Researcher: How does the starting design, an antibody Fv, sit on its target, a thermonuclease family protein from an uncultured Ruegeria species?

Target: MKVPYIYRAHVTEIYDADTITVTVDQGFHGSLEELKIRLFGINAPEVRGPERPEGLISRDWLREQILGKDIIMQTFKAGRGKGKYGRWLANIYRSEGDEISLNDEMINLGLAKAADY

Starting design: VH: EVQLQQSGAELVKPGASVKLSCKASGYTSTNDVMHWVKQRPGRGLEWIGRIIPSVEFAKYNLKFKSKATLTVDKPSSTAYMQLSSLTSEDSAVYYCARSDSNNNLVIYYWGQGTTLTVSS VL: QAVVTQESALTTSPGETVTLTCRSSTGAVTERNNANWVQEKPRHLFTGLIGGTSYRIPGVPARFSGSLIGNKAALTITGAQTEDEAIYFCALVIDSNWVFGGGTKLTVL

Computed backbone of the complex, before any changes:
């Protein structure tokens, strides 16, 4: 993608460590409520089934970092979300100017794995 | 500025266990992780594992998974590493090291090291 | 079993530019490996310098820079000083584990 889309967003829900819900900062168009975001390039342990113990650890960490807070999202033109539903794929950052995304931080911490291996 | 103060040198017998400590001054962030590293003369550095204080979750180098146990006491800002079933191969200097608060990119702050000698 | 390889020793002179390298047995070093450079001075004095390949911690002298060169991570010291004489370790994240190199002893004469 040659022209990334950058948004300020407020995190309202974290289902697991690679799936979050946000309200996107408005411009001329108002706000986008309850937008489902899939974190790009990572695969977190599932919060259901045999992976649940690890999945909850990763989710709870991410909740402590960003739940109820504002973040920066770098989205991709063509969404490759899961479910119905063509949801946004994004790299997320705690603040403007961070060196790496939270996506990559979670790989480094062993809270998620790279999805493209 | 963050400083890491490690417990003093230990002289222990084979088969025993030991618990090493690492106290952080100024440690207030849940973003930071604590790493533990082993150094033997002429053998460089070996990463033992790290613990994430906010979720009290440790991840280990497979080589150390049955040897080391990492814990944290959040109120005192103290991390612990217990080494079990000690052998002479465990004689080393052990460091705690804390990542920086900027996305845990840099293993930046290092303790002074604790020398462990396992001797019969 | 991943191995991280560094030059065992390098010698430079004050004012010269020297580059230390860091190679992975598993393939090319990329940004995903979060290359870190750590300095060890006498009496076990360890300090992180660089992480994320090229991010220098504030307070670390500007003569230290990190990069990827070819398939390796690199630490470049531009205008080496006598106090830069130390052992330099690189560390890479490989399969969610940190792997340290053997360290490079830098002598500044």

Modeller: Every structure and outcome here is a computational prediction, with no assay behind it. Numbering is sequential along each chain. Binder residues are labelled heavy or light, and the others are the target's.

The site is largely helical. In CDR-H2, heavy I52, V55 and F57 cover target I57, D60, W61, L109 and L111. Heavy S54 hydrogen-bonds to target E64, and heavy R50 to the L109 backbone. CDR-H3 reaches target I100 and E105, while light R32 forms a salt bridge with target D104.

Researcher: What happens with heavy I52→D and N103→K?

Modeller: The pair ranks far worse, and no reliable pose emerges. Heavy I52 lies against target L109 and L111, so a carboxylate there would plausibly be stranded among hydrophobic groups. Heavy N103, in CDR-H3, only grazes target I100, though its edit may contribute.

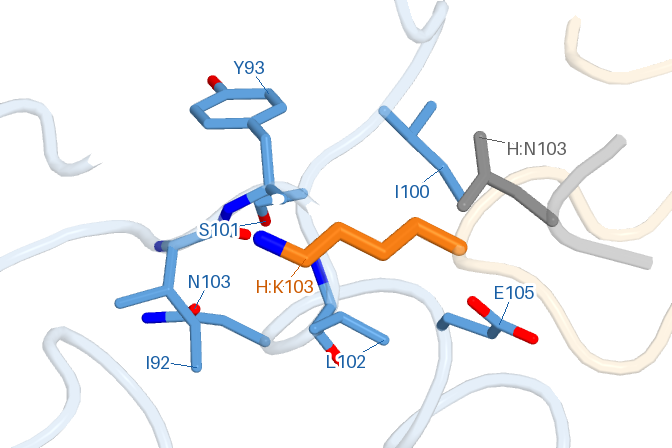
Heavy N103→K overlaid on the earlier pose near target I100 and E105, with the old side chain gray, the new one orange and target residues blue. These views use one predicted model apiece and draw its polar contacts as dashes; the description keeps to bonds found in a majority of the models.

Researcher: And heavy S54→W with light Y55→F?

Modeller: This also ranks far worse, with no dependable placement. Tryptophan may be too bulky where heavy S54 bonds to target E64. Light Y55, in CDR-L2, hardly meets target E99.

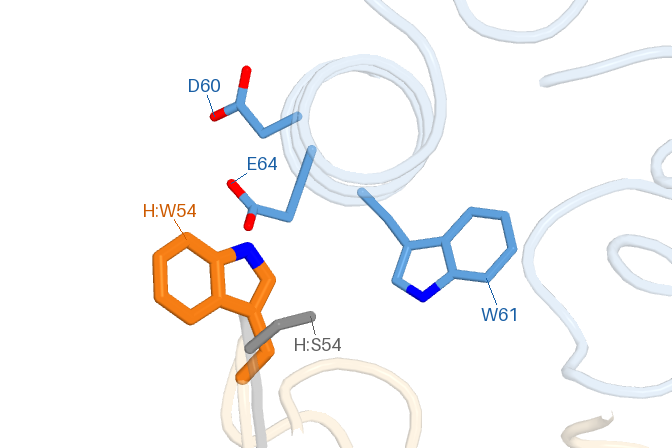
Heavy S54→W beside target D60, W61 and E64.

Researcher: How do heavy V55→I, heavy K59→R and light S96→N fare?

Modeller: Together they are computed to be unfavorable. Heavy V55 touches target I57, D60 and W61, but isoleucine keeps only W61, suggesting a poorer fit. Heavy R59 adds a hydrogen bond to the target G110 backbone, and light 96 remains peripheral.

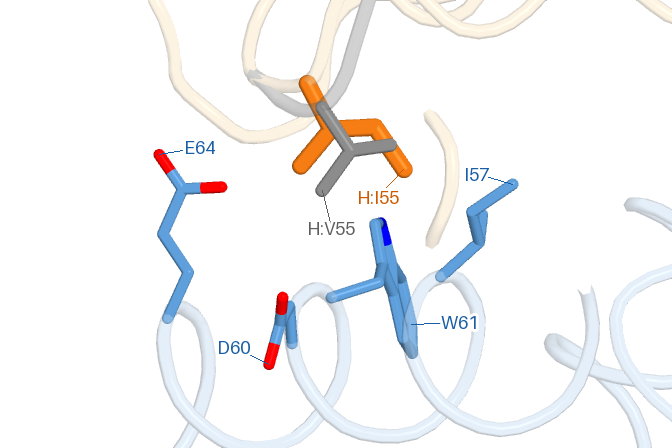
Heavy V55→I among target I57, D60, W61 and E64.

Researcher: What about heavy R50→Y, heavy L105→T and light Y55→D?

Modeller: They rank far worse and leave the pose uncertain. The edits remove the arginine that bonds to the target L109 backbone and the leucine against target I100. They also put an acid near target E99. Any of these could be costly.

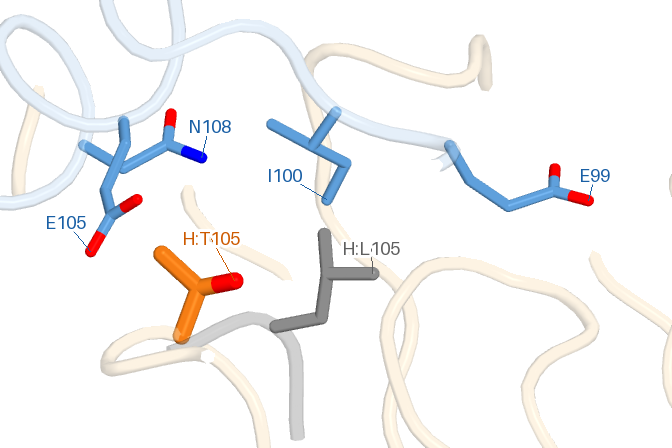
Heavy L105→T near target I100, E105 and N108.

Researcher: Take heavy F57→K, light R32→T and light Y55→W.

Modeller: That step is computed to be strongly unfavorable, again without a trustworthy pose. Lysine seems a poor substitute for the ring against target I57 and L111, and threonine cannot form a salt bridge with target D104. The share due to light 55 is unknown.

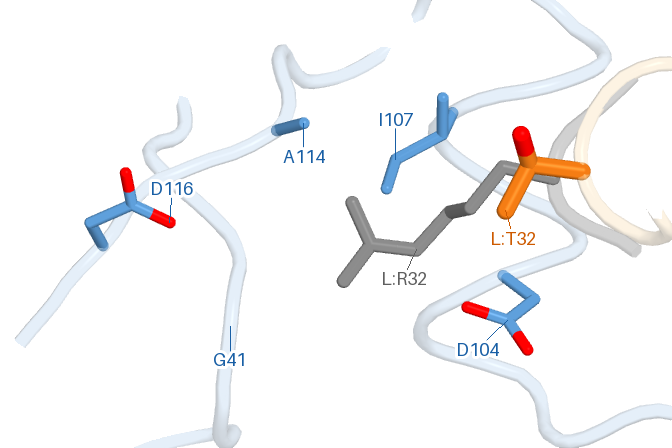
Light R32→T near target D104 and I107.

Researcher: What do heavy N31→S and D100→S do?

Modeller: They rank better and are carried into the new incumbent. In CDR-H1, heavy 31 gives up its hydrogen bond to target Q65 and now just brushes it. Heavy 100, in CDR-H3, has no lasting target contact in either form. The contacts don't explain the gain.

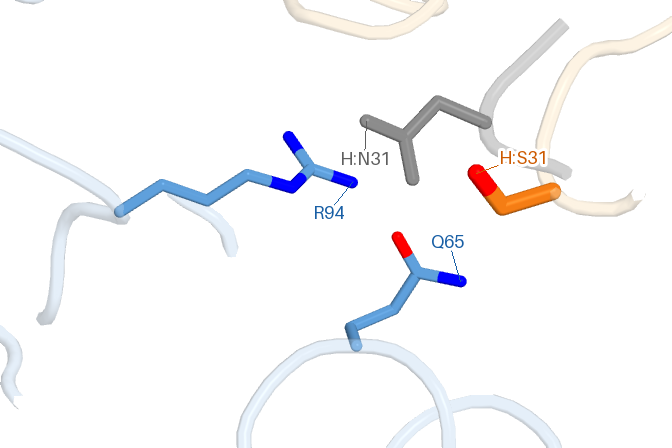
Heavy N31→S near target Q65 and R94.

Researcher: And heavy T30→H with light V93→S?

Modeller: The ranking is essentially unchanged, so the incumbent stays. Threonine scarcely reaches target E64, whereas histidine rests on it and hydrogen-bonds to it. Light 93, in CDR-L3, loses its packing on target N108. Gain and loss may cancel.

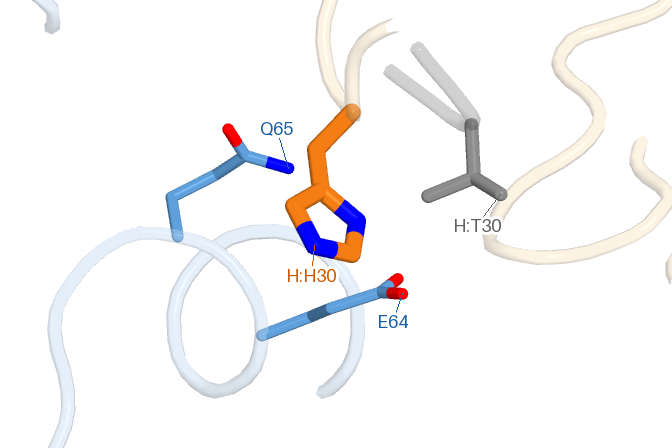
Heavy T30→H by target E64 and Q65, with the old binder overlaid on the new pose.

Researcher: What comes of heavy N102→S and N104→G?

Modeller: These CDR-H3 edits are computed to be favorable, and both join the incumbent. Heavy 104 loses its hydrogen bond to target E105, and both new residues make only glancing contact. The pose shifts, bringing heavy S101 against target E105 and L109 and letting heavy T30 bond to target Q65. Smaller side chains may let the loop settle differently.

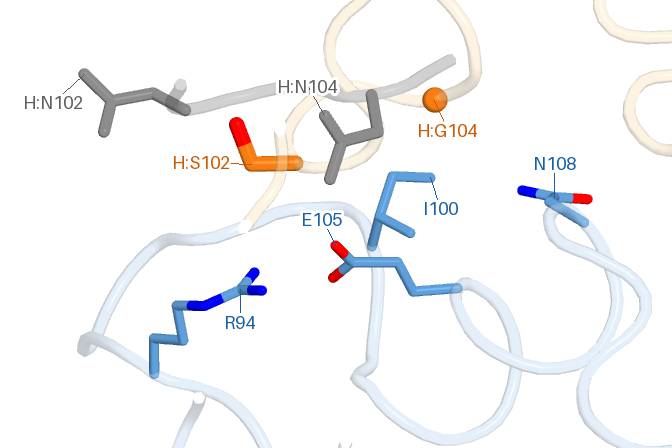
Heavy N102→S and N104→G near target R94, I100, E105 and N108, with the old binder overlaid on the new pose.

Researcher: How about heavy T30→N and G104→Q?

Modeller: The result ranks worse. Glutamine reaches target I100, packing there and bonding to its backbone. Heavy 30 trades a side-chain bond to target Q65 for one to the E64 backbone. The pose moves and heavy S101 leaves target E105 and L109, so the new contacts may displace a better arrangement.

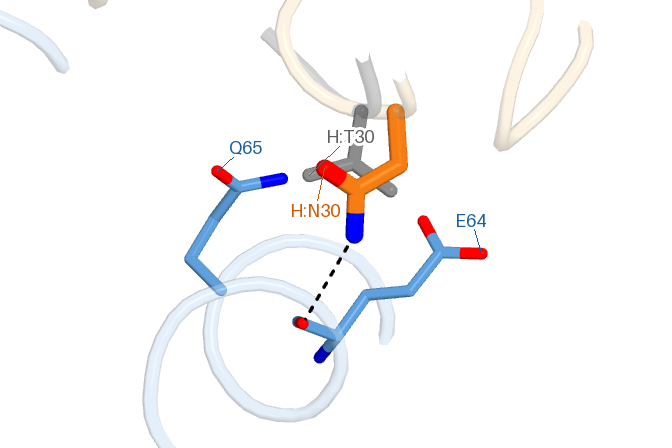
Heavy T30→N beside target E64 and Q65.

Researcher: What about light N34→F and S96→A?

Modeller: That combination is computed to be unfavorable. In CDR-L1, light 34 exchanges a hydrogen bond to target N108 for packing on I100 and N108. Light A96 skims target I107, N108 and G110, where serine had no stable contact. Losing either polar group could matter.

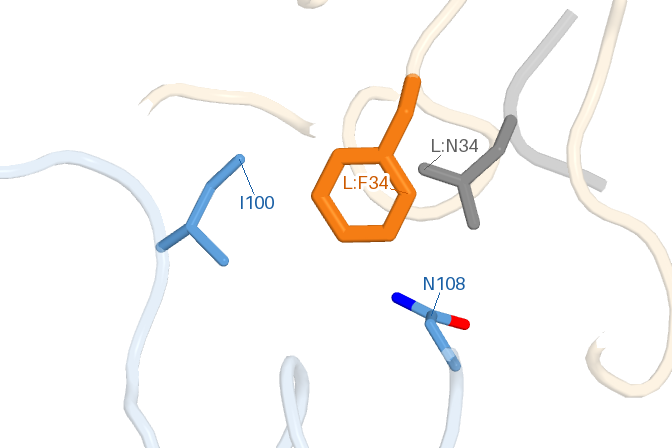
Light N34→F by target I100 and N108.

Researcher: And heavy S54→H with S101→R?

Modeller: They rank far worse. Histidine keeps the bond to target E64. At heavy 101, serine's hydrogen bond to target E105 and packing on L109 disappear. Arginine gains a salt bridge with target D98 but lies close to target R94, where repulsion may outweigh it.

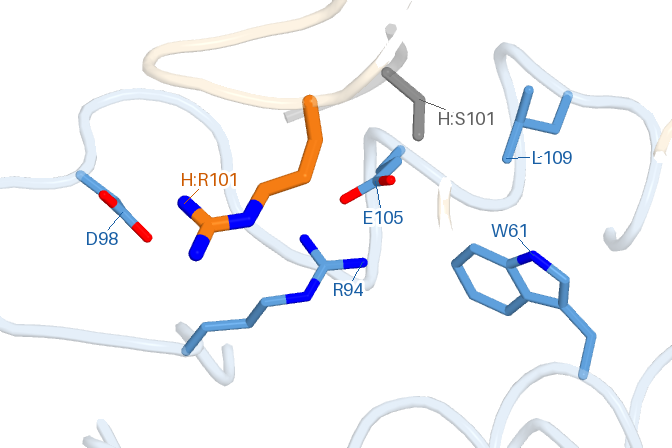
Heavy S101→R among target R94, D98, E105 and L109.

Researcher: What happens with heavy S54→N, S102→K and G104→A?

Modeller: The trio is computed to be strongly unfavorable. Asparagine still bonds to target E64, alanine adds packing on target E105, and lysine only brushes target R94 and E105. These contacts offer no clear reason for so large a drop.

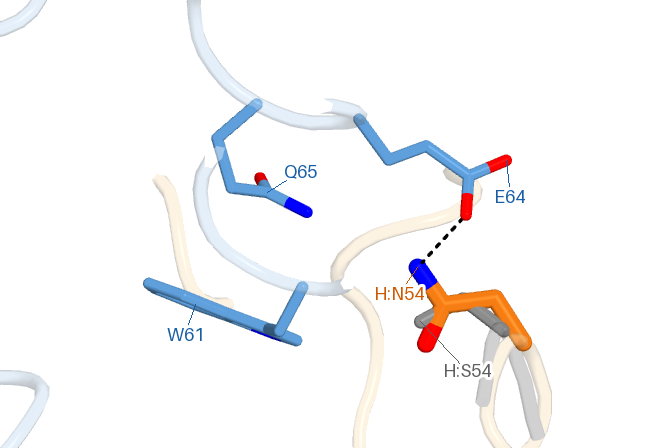
Heavy S54→N near target W61, E64 and Q65.

Researcher: How do heavy Y108→E, light N34→Y and light W98→E fare?

Modeller: They rank better, and the incumbent takes all three. Light 34 swaps its bond to target N108 for ring packing on target I100. Neither heavy 108 nor light 98, both in CDR3 loops, holds a target contact before or after. Heavy R50 gains a bond to the target N108 backbone, and light S96 one to the I107 backbone. Phenylalanine also reached target I100 in a step that ranked worse, so that packing alone is an incomplete explanation.

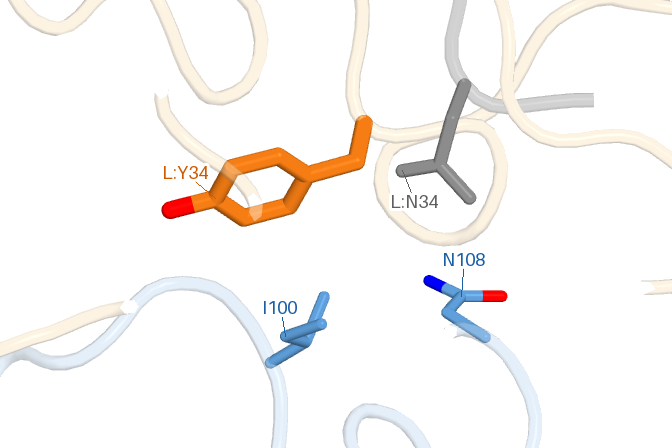
Light N34→Y by target I100 and N108.

Researcher: What about heavy V106→I and light Y34→D?

Modeller: This ranks far worse, and the pose becomes unreliable. Aspartate replaces the ring on target I100 with a charge, probably a poor match for that hydrophobic side chain. Heavy V106 has no regular target contact, but its edit could affect the shape of CDR-H3.

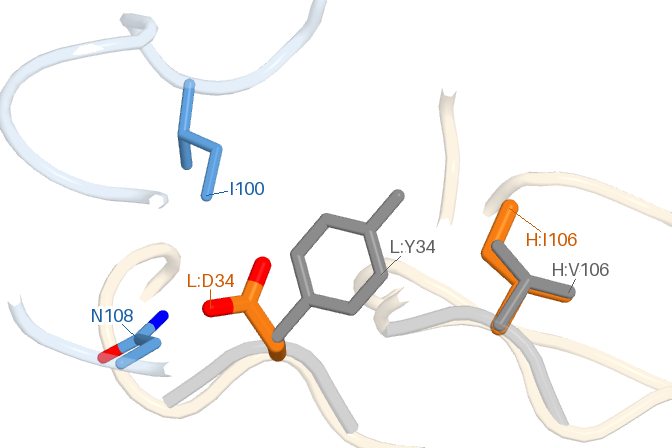
Light Y34→D and heavy V106→I overlaid on the earlier pose near target I100 and N108.

Researcher: And heavy S31→K, S102→D and L105→V?

Modeller: The prediction is strongly unfavorable. Heavy 31 goes from grazing target Q65 to placing a positive charge against target R94. Heavy D102 gains a backbone hydrogen bond to that arginine. Heavy L105 spans target E105, N108 and L109, while the shorter valine retains only N108. Repulsion and lost packing are both plausible causes.

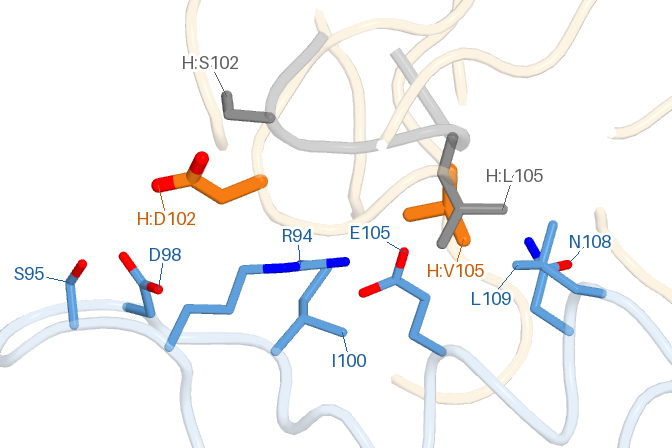
Heavy L105→V and S102→D near target R94, E105, N108 and L109.

Researcher: What do heavy N103→D and light Y34→F give?

Modeller: They rank about level with the incumbent, which stays. Phenylalanine preserves the packing on target I100, hinting that the hydroxyl is dispensable here. Heavy 103 goes from faint contact with target E105 to holding a like charge near it, with no evident net cost.

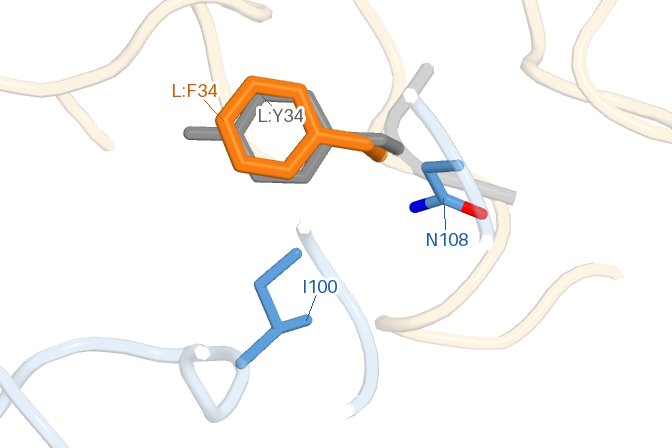
Light Y34→F by target I100 and N108.

Researcher: Which design is best overall?

Modeller: The one carrying heavy N31→S, D100→S, N102→S, N104→G and Y108→E, plus light N34→Y and W98→E. It ranks far better than the start, with a confidently predicted interface.

Final design: VH: EVQLQQSGAELVKPGASVKLSCKASGYTSTSDVMHWVKQRPGRGLEWIGRIIPSVEFAKYNLKFKSKATLTVDKPSSTAYMQLSSLTSEDSAVYYCARSSSSNGLVIEYWGQGTTLTVSS VL: QAVVTQESALTTSPGETVTLTCRSSTGAVTERNYANWVQEKPRHLFTGLIGGTSYRIPGVPARFSGSLIGNKAALTITGAQTEDEAIYFCALVIDSNEVFGGGTKLTVL

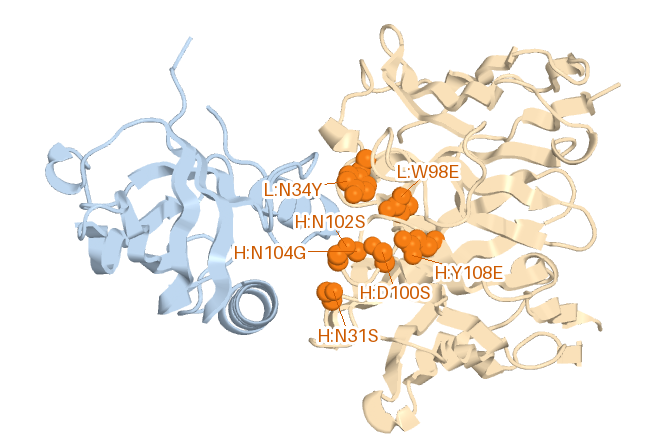
The whole final complex, with the target pale blue, the binder pale orange and side chains that differ from the start as orange spheres.

Researcher: So what does this target want from a binder?

Modeller: Every step combines edits, so single-position preferences are inferences. The predictions favor hydrophobic heavy I52, V55 and F57 over target I57, W61, L109 and L111, leucine at heavy 105 across target E105, N108 and L109, and an aromatic ring at light 34 against target I100. Light V93 adds packing on target N108.

Around that core, they favor arginine at heavy 50 for the target N108 and L109 backbone, arginine at light 32 for target D104, and serine at heavy 54 for target E64. Light S54 bonds to target E99, and light S96 to the I107 backbone. Small residues appear to suit heavy 101, 102 and 104.

They disfavor charges on the hydrophobic contacts, positive side chains beside target R94, larger residues at heavy 54 and shorter ones at heavy 105. An added hydrogen bond or salt bridge does not by itself promise stronger predicted binding.